# Designing a minibinder against a DUF11 domain-containing protein

The target is a DUF11 domain-containing protein, possibly just one domain of it.

Target sequence: MRIPSILAAALTAALVPTTALAAPSQRSAPPYARDLAVTVAAPDPAAPPGATVPFTVVVCNHGTETPQTPATLVVNGPPDEGMQLSSDSVEATGGGWNWIRLPVAQGLRPNQCSYLKLRSRTVSTLPGPRSYPGGTAEVSWDGEQNPADNLATWTSEISAPVTGAYLALARPPLPTAPGDPADFEVEERNLGPSTDYPWRGRLVAQLPPGSTFLSSAPDSSPCAYSDDATTAVCPDGVGNTWAWLNRGFAVRISPTAPHGGTVTATLTYEAPADPAPHAFVLKVDIPVR

The binder is an 84-residue minibinder whose interface is formed by two helices.

Starting design: LPPEEYSPKSKKIRKEYIKAQQKLIDLFDEVKEIRDSGKVSSDEDEEKFEEIVDKILDELSFDLSINYLRLVKSLKKDEEDLLN

Computed backbone of the complex, before any changes:
């Protein structure tokens, strides 16, 4: 029965005035006049290589003064990773590969925090899954009195690659008489964010009994054909993110295919890393004349 | 875990992820159509076209990445709930 948790929360809220229980005697040093602090909230879960993802840098004022002019925040990505950084919160005053500089904390009152929304994008071939430590975020304010909290370190967590594989019909076959050759063209696309290196994807094409593959135009690597030539396996799918690869197929349709019917090739693109493939299976209908 | 066994929340997020992929597919189709039409023929026109496409790709890739991360997080929650 979960009712006690609701009552406990309500009783806890009703007992907030009893937090007049004196905190343990905490004789800390007087607060500094100028004391900014920085932390980093990295994305969860780990991002695939090449993804553009949000993350947050938090700057808090632990001092007693409000900055009248901006302090400076510099964010660096991990040195072994490299990333493009941009800001959704404030306009950068500087930046380059693997770093960004932002004006921060102007008007930030004591005991308040500012949340800076950034974007990062790593190289699409970056090895993963892997942890990349050594990112930094450093706030600088003239006259800062507590440098120990002015620097945060962070780790970039990178997942295995995700290619977003897609398979489409690029050029449909013409109507074809029984026993005659037909041809068509399909397009393999990599929707990203990651590059599929070293090209683990493959295309499997299947014909019904009685129809056979004749050949395919080589676009990258030749296909391997089954002994009865009803199955083609084409390795080395489209690799680069946001790219496409065309493959042509030539087929002899069954000499017994019924006039007015269809011969259907079934093409399956194998890309098991993508959790939500858009189109792993394409059916190509060859009208029988 | 096959998609048909996802929680209602994860099924909804998966639809949003597929929608983000479809925007990229639509962009690829439009780029191909424009190039096949011959409307982009000079070196100057090619550079301008690529710049516009690159800007659109950057925002679509961000949208795709956000929906991917949302989906992975929601699927982790589904698996945790099955273990309870």
């Amino acid at each position: 029965m979960r009712i006690p948790s609701i009552l406990a929360a309500a009783l806890t809220a009703a007992l907030v005035p009893t937090t007049a229980l004196a905190a343990p005697s905490q004789r800390s040093a007087p607060p500094y006049a100028r004391d900014l602090a920085v932390t980093v909230a990295a994305p969860d879960p780990a991002a695939p290589p090449g993804a553009t993802v949000p993350f947050t840098v938090v700057v808090c004022n632990h001092g007693t003064e409000t900055p009248q002019t901006p302090a400076t925040l510099v964010v660096n990505g991990p040195p072994d990773e490299g990333m493009q950084l941009s800001s959704d919160s404030v306009e950068a005053t500087g930046g380059g590969w693997n770093w960004i500089r932002l004006p921060v904390a102007q008007g930030l009152r004591p005991n308040q925090c500012s949340y800076l929304k950034l974007r990062s994008r790593t190289v699409s071939t970056l090895p993963g899954p892997r942890s990349y430590p050594g990112g930094t975020a450093e706030v600088s304010w003239d006259g800062e009195q507590n440098p120990a909290d002015n620097l945060a370190t962070w780790t970039s967590e990178i997942s295995a690659p995700v290619t977003g594989a897609y398979l489409a019909l690029a050029r449909p076959p013409l109507p074809t008489a029984p026993g005659d050759p037909a041809d068509f063209e399909v397009e393999e696309r990599n929707l990203g964010p990651s590059t599929d290196y070293p090209w683990r994807g493959r295309l499997v094409a299947q014909l019904p009994p009685g129809s056979t593959f004749l050949s395919s135009a080589p676009d990258s690597s030749p296909c391997a054909y089954s002994d009865d030539a009803t199955t083609a396996v084409c390795p080395d799918g489209v690799g680069n993110t946001w790219a496409w690869l065309n493959r042509g197929f030539a087929v002899r349709i069954s000499p017994t295919a019924p006039h007015g019917g269809t011969v259907t090739a079934t093409l399956t693109y194998e890309a098991p890393a993508d959790p939500a493939p858009h189109a792993f299976v394409l059916k190509v209908d060859i009208p029988v004349r | 875990l096959p998609p048909e066994e996802y929680s209602p929340k994860s099924k909804k997020i998966r639809k949003e992820y597929i929608k983000a992929q479809q925007k990229l597919i639509d962009l690829f189709d439009e780029v191909k159509e424009i190039r096949d039409s011959g409307k982009v023929s000079s070196d100057e026109d090619e550079e301008k076209f690529e710049e516009i496409v690159d800007k659109i790709l950057d925002e679509l890739s961000f949208d795709l990445s956000i929906n991917y991360l949302r989906l992975v997080k929601s699927l982790k929650k589904d698996e945790e709930d099955l273990l309870n």

The site spans strands and loops. Binder helix 1 lies against target Y166, E187, R189 and L191. Helix 2 runs past target W242, R119 and R121, along T52 to P54, and on to P45 and P48. Every structure and outcome here is a computed prediction, not a laboratory measurement.

## Y17→F + F62→W + K76→F

What happens when three binder positions receive new aromatic side chains?

Result: Predicted binding is far weaker. Y17 had rested against target A276 and F62 against T52, V53, P54 and R119, while K76 had no lasting partner. The variant cannot be placed reliably, so no single replacement can be blamed.

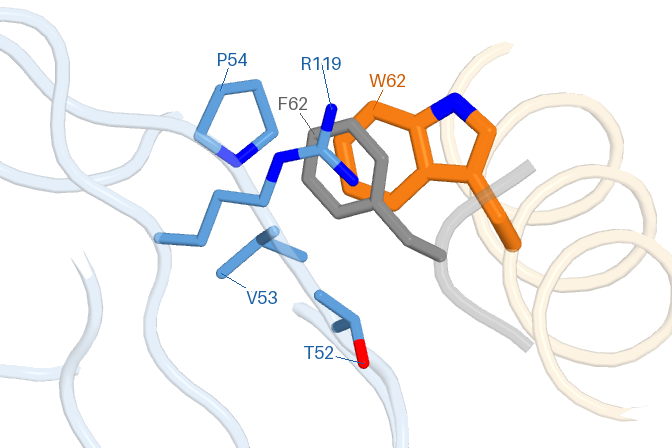
F62→W beside target T52, V53, P54 and R119, with the old side chain gray, the new one orange and target residues blue. These views use one predicted model apiece and draw its polar contacts as dashes; the text counts only contacts that most of the models share.

## L24→I + F28→L + K48→E

How does the binder respond to two hydrophobic swaps in helix 1 and a charge reversal in helix 2?

Result: The modelled interface improves, making this the best design so far. I24 keeps the contact with target L191. L28 touches only R189, where phenylalanine also reached L191, W242 and W244, and position 48 stays unengaged. Binder D58 gains a hydrogen bond to target T52. A smaller residue at 28 may let the helices settle better, but the replacements are not tested separately.

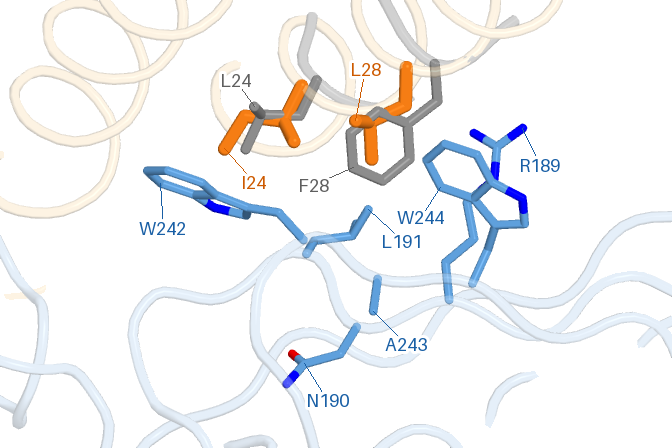
F28→L and L24→I near target R189, L191, W242 and W244.

## D54→Y

Does an aromatic ring help where helix 2 only grazes target R121?

Result: Predicted binding is essentially unchanged. Y54 leans on target W242, while the D58 hydrogen bond to T52 disappears. The replacement is not kept.

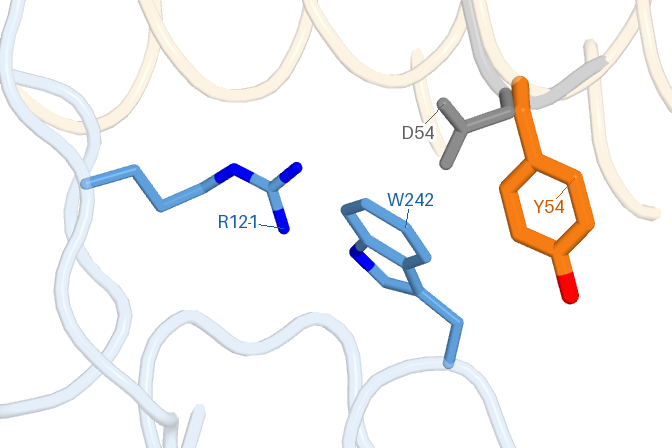
D54→Y with target R121 and W242.

## D29→Y

Binder D29 forms a salt bridge with target R189 but sits near the like-charged E187. What does tyrosine do here?

Result: This replacement is predicted to diminish binding. Y29 hydrogen-bonds to target Y166 and E187, but its position loses the salt bridge and the binder shifts. Binder K32 parts from E187, and I25 loses its backbone hydrogen bond to R189. The bulky ring probably disturbs how helix 1 sits.

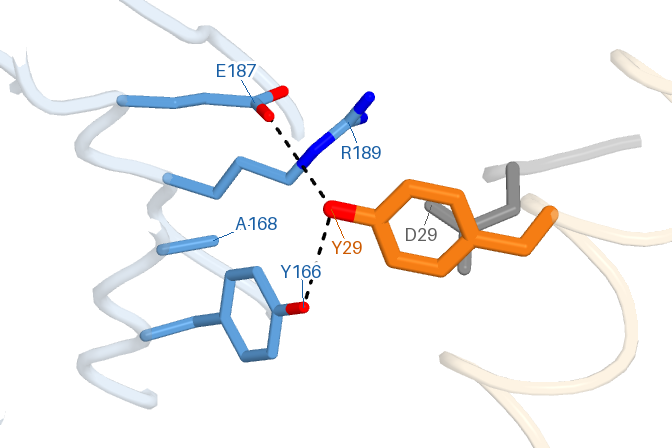
D29→Y among target Y166, E187 and R189.

## L64→M

What does a more flexible side chain do at this spot in helix 2?

Result: The prediction hardly moves, and leucine stays. Both residues merely brush target L191, G192 and P193. Contact with target W242 passes from binder S61 to L28.

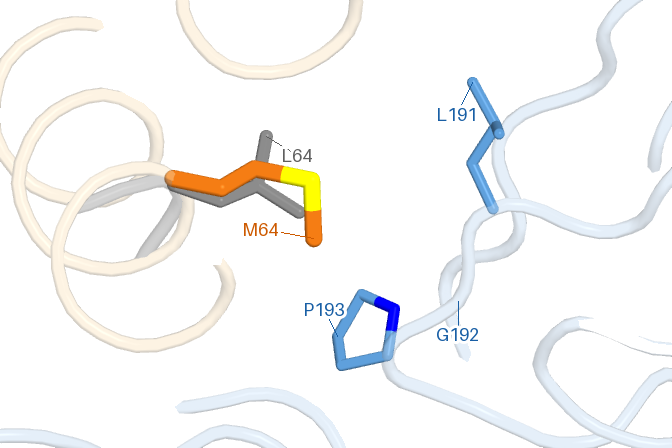
L64→M beside target L191, G192 and P193.

## P3→G

Does it matter if a loop near the binder's N-terminus loses its rigid proline?

Result: Predicted binding stays level. Neither residue engages the target consistently, and P3 is retained.

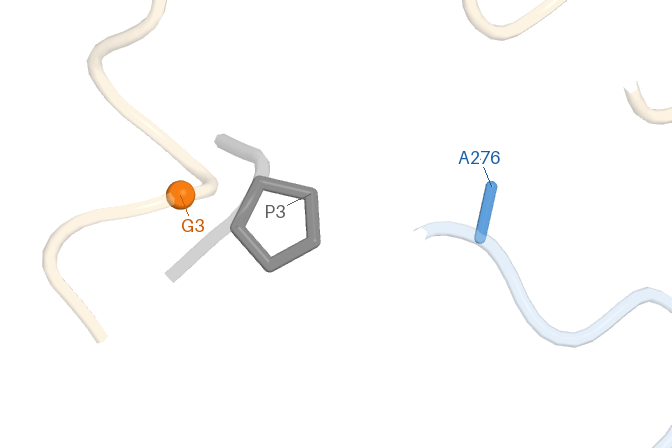
P3→G, shown with target A276.

## S61→I + F62→L + Y68→R

How does helix 2 take three replacements along its contact face?

Result: The design comes out far behind in the prediction. S61 had touched target W242, F62 the patch around V53, and Y68 the nonpolar P48, V162 and P275. Arginine seems a poor match for that last surface, but with no dependable placement the cause is uncertain.

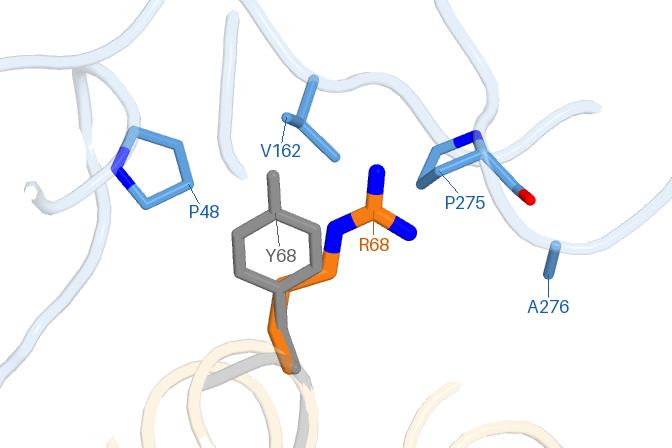
Y68→R, laid onto the earlier design's pose, near target P48, V162 and P275.

## F62→Q

Can a polar amide stand in for the ring at binder position 62?

Result: The modelled interface deteriorates sharply. Q62 reaches only target T52, giving up V53, P54 and R119. The binder shifts, and helix 1 loses its K32 salt bridge and I25 backbone hydrogen bond. Hydrophobic contact here appears to hold the whole binder in place.

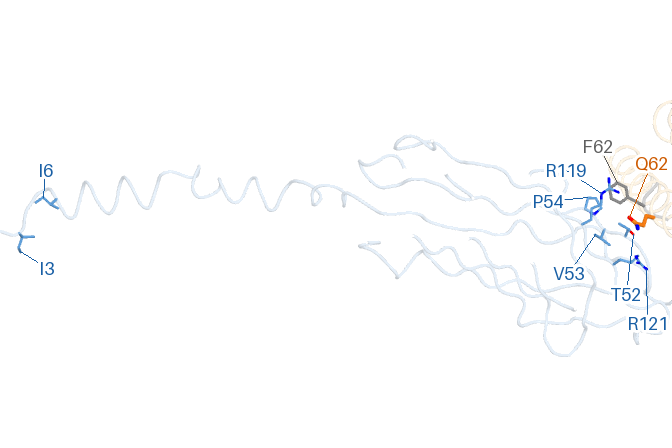
F62→Q with target T52, V53, P54 and R119.

## D29→G + L64→I + Y68→F

What follows from removing one side chain and making two conservative swaps?

Result: Predicted binding is much weaker. F68 keeps tyrosine's partners, but G29 and I64 make no lasting contact, and the K32 salt bridge to target E187 breaks. Glycine, which lacks the acid and tends to destabilize helices, is a plausible but unproven cause.

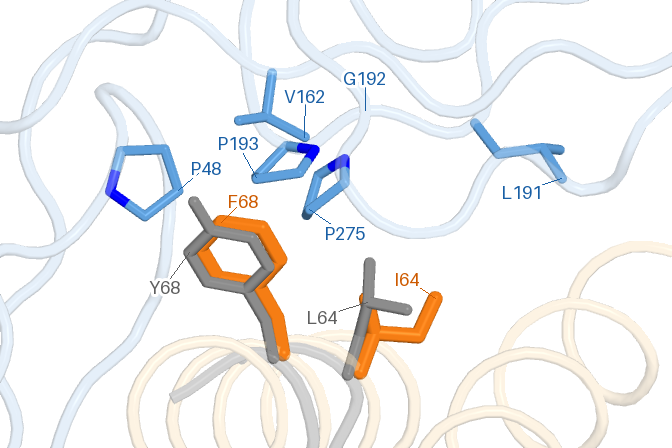
Y68→F and L64→I near target P48, V162, P275 and L191 to P193.

## S65→N

Binder S65 hydrogen-bonds to the backbone of target T52. How does asparagine compare?

Result: The two are about even in the prediction, so serine remains. N65 preserves the bond and touches target A51. Elsewhere, binder Q21 gains a hydrogen bond while I25 and D58 lose theirs.

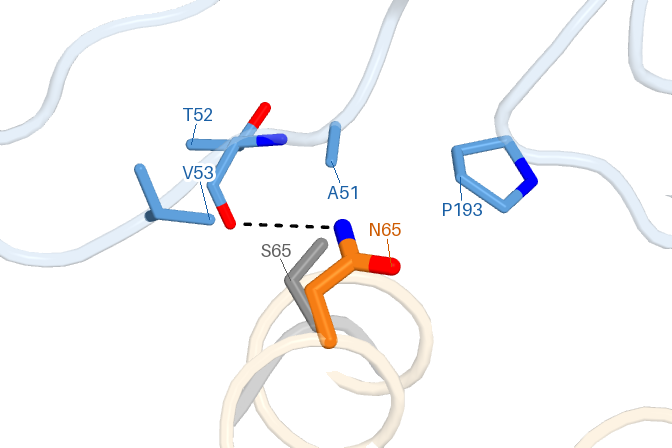
S65→N beside target A51, T52 and V53.

## S61→N

What does the same swap do one helical turn earlier?

Result: It is predicted to boost binding, and this becomes the best design so far. N61 keeps serine's contact with target W242 and adds hydrogen bonds to T52 and the backbone of G50. The longer amide apparently reaches partners that serine cannot.

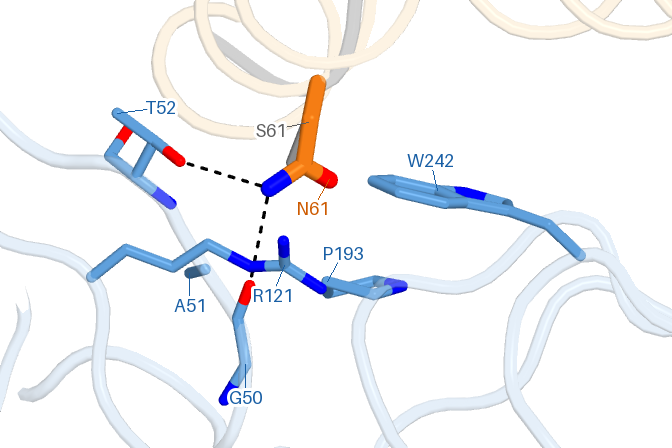
S61→N among target G50, T52 and W242.

## F62→L

With N61 in place, what does leucine alone do at position 62?

Result: Predicted binding holds steady, and F62 is kept. L62 touches target T52 and R119, while binder I66 picks up P54. Given the glutamine outcome, hydrophobicity seems to matter more than aromaticity. The earlier loss with F62→L may therefore stem from S61→I or Y68→R, though that design lacked N61.

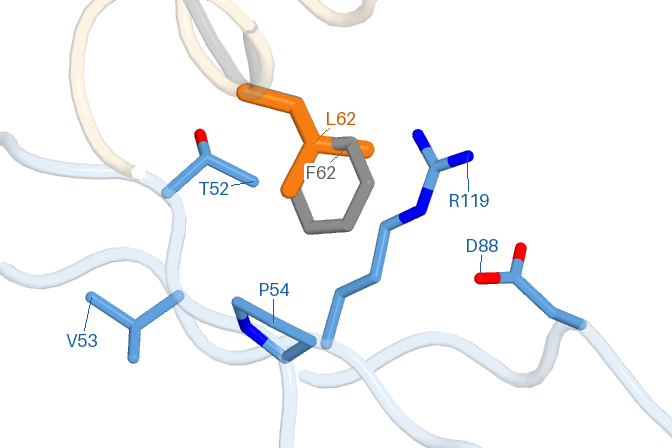
F62→L with target T52, V53, P54 and R119.

## R14→Y + Q21→R + D29→E

How do three longer or bulkier-faced side chains fare along helix 1?

Result: The modelled interface is neither better nor worse, and none is adopted. Y14 settles against target A276, which arginine only skimmed. R21 retains L191 and adds G164, F280, a hydrogen bond to the A165 backbone and a salt bridge with D274. E29 trades the R189 salt bridge for a hydrogen bond to Y166 and lies near E187. Gains and losses may cancel.

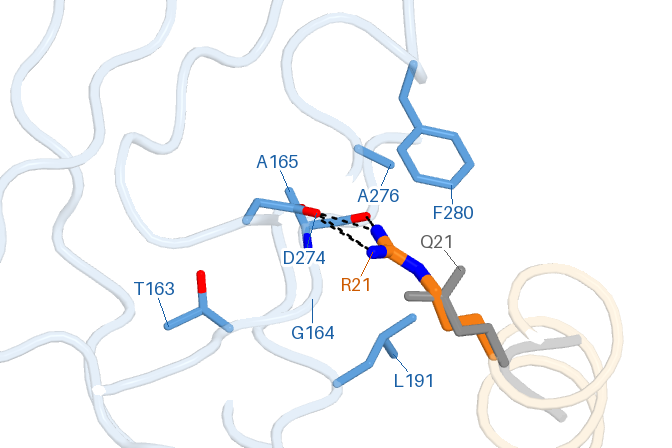
Q21→R near target G164, A165, L191, D274 and F280.

## K32→M + N61→H + V72→S

What happens when contact residues in both helices change character?

Result: Predicted binding falls steeply. M32 cannot form the salt bridge with target E187, H61 keeps W242 but loses the hydrogen bonds to G50 and T52, and S72 lets go of P45. Any of these could contribute.

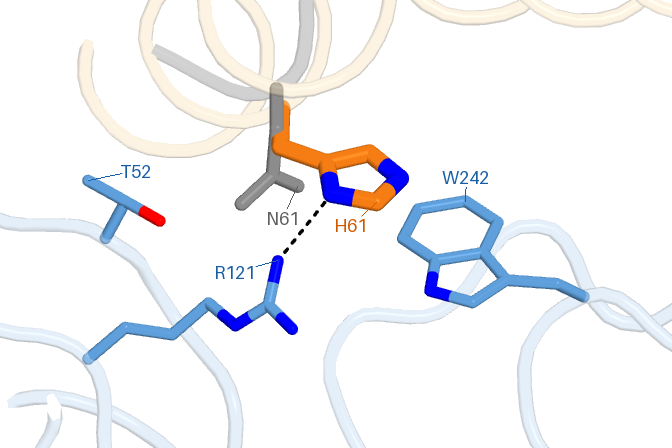
N61→H with target T52, R121 and W242, the old binder laid onto the new pose.

## The final design

The best design overall carries L24→I + F28→L + K48→E + S61→N. It comes out far ahead of the start in the prediction, with a confidently modelled interface.

Final sequence: LPPEEYSPKSKKIRKEYIKAQQKIIDLLDEVKEIRDSGKVSSDEDEEEFEEIVDKILDELNFDLSINYLRLVKSLKKDEEDLLN

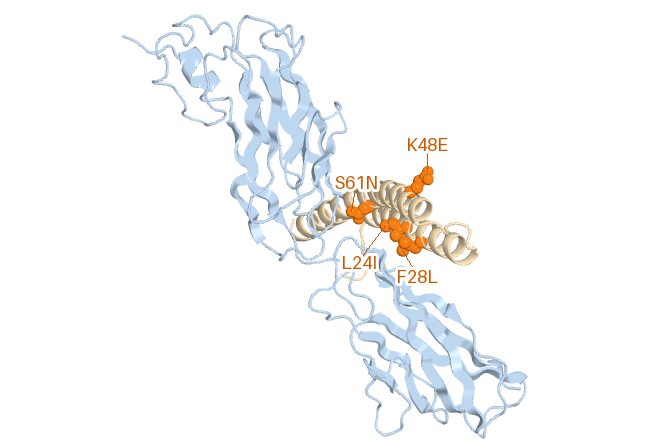
The final complex, with the target pale blue, the binder pale orange and side chains that differ from the start as orange spheres.

## What this target wants from a binder

On helix 2, the predictions favor a hydrophobic residue at 62, phenylalanine or leucine, over the target's T52 to P54 strand. They favor asparagine at 61 to reach G50 and T52, and a small hydrogen-bonding residue at 65. The best design also lays Y68, L69 and V72 against the target's proline-rich loops, and pairs D58 and E59 with target R121 and R119.

On helix 1, the favored arrangement has aliphatic residues at 24, 25 and 28 around target L191 and R189, an acid at 29, and lysine at 32 facing target E187.

The predictions argue against glutamine at 62 and tyrosine at 29. Tryptophan at 62, arginine at 68, glycine at 29 and other replacements in the combined losing designs are suspect, but untested alone. Extra contacts at 14, 21 or 54 bring no net predicted gain in these designs.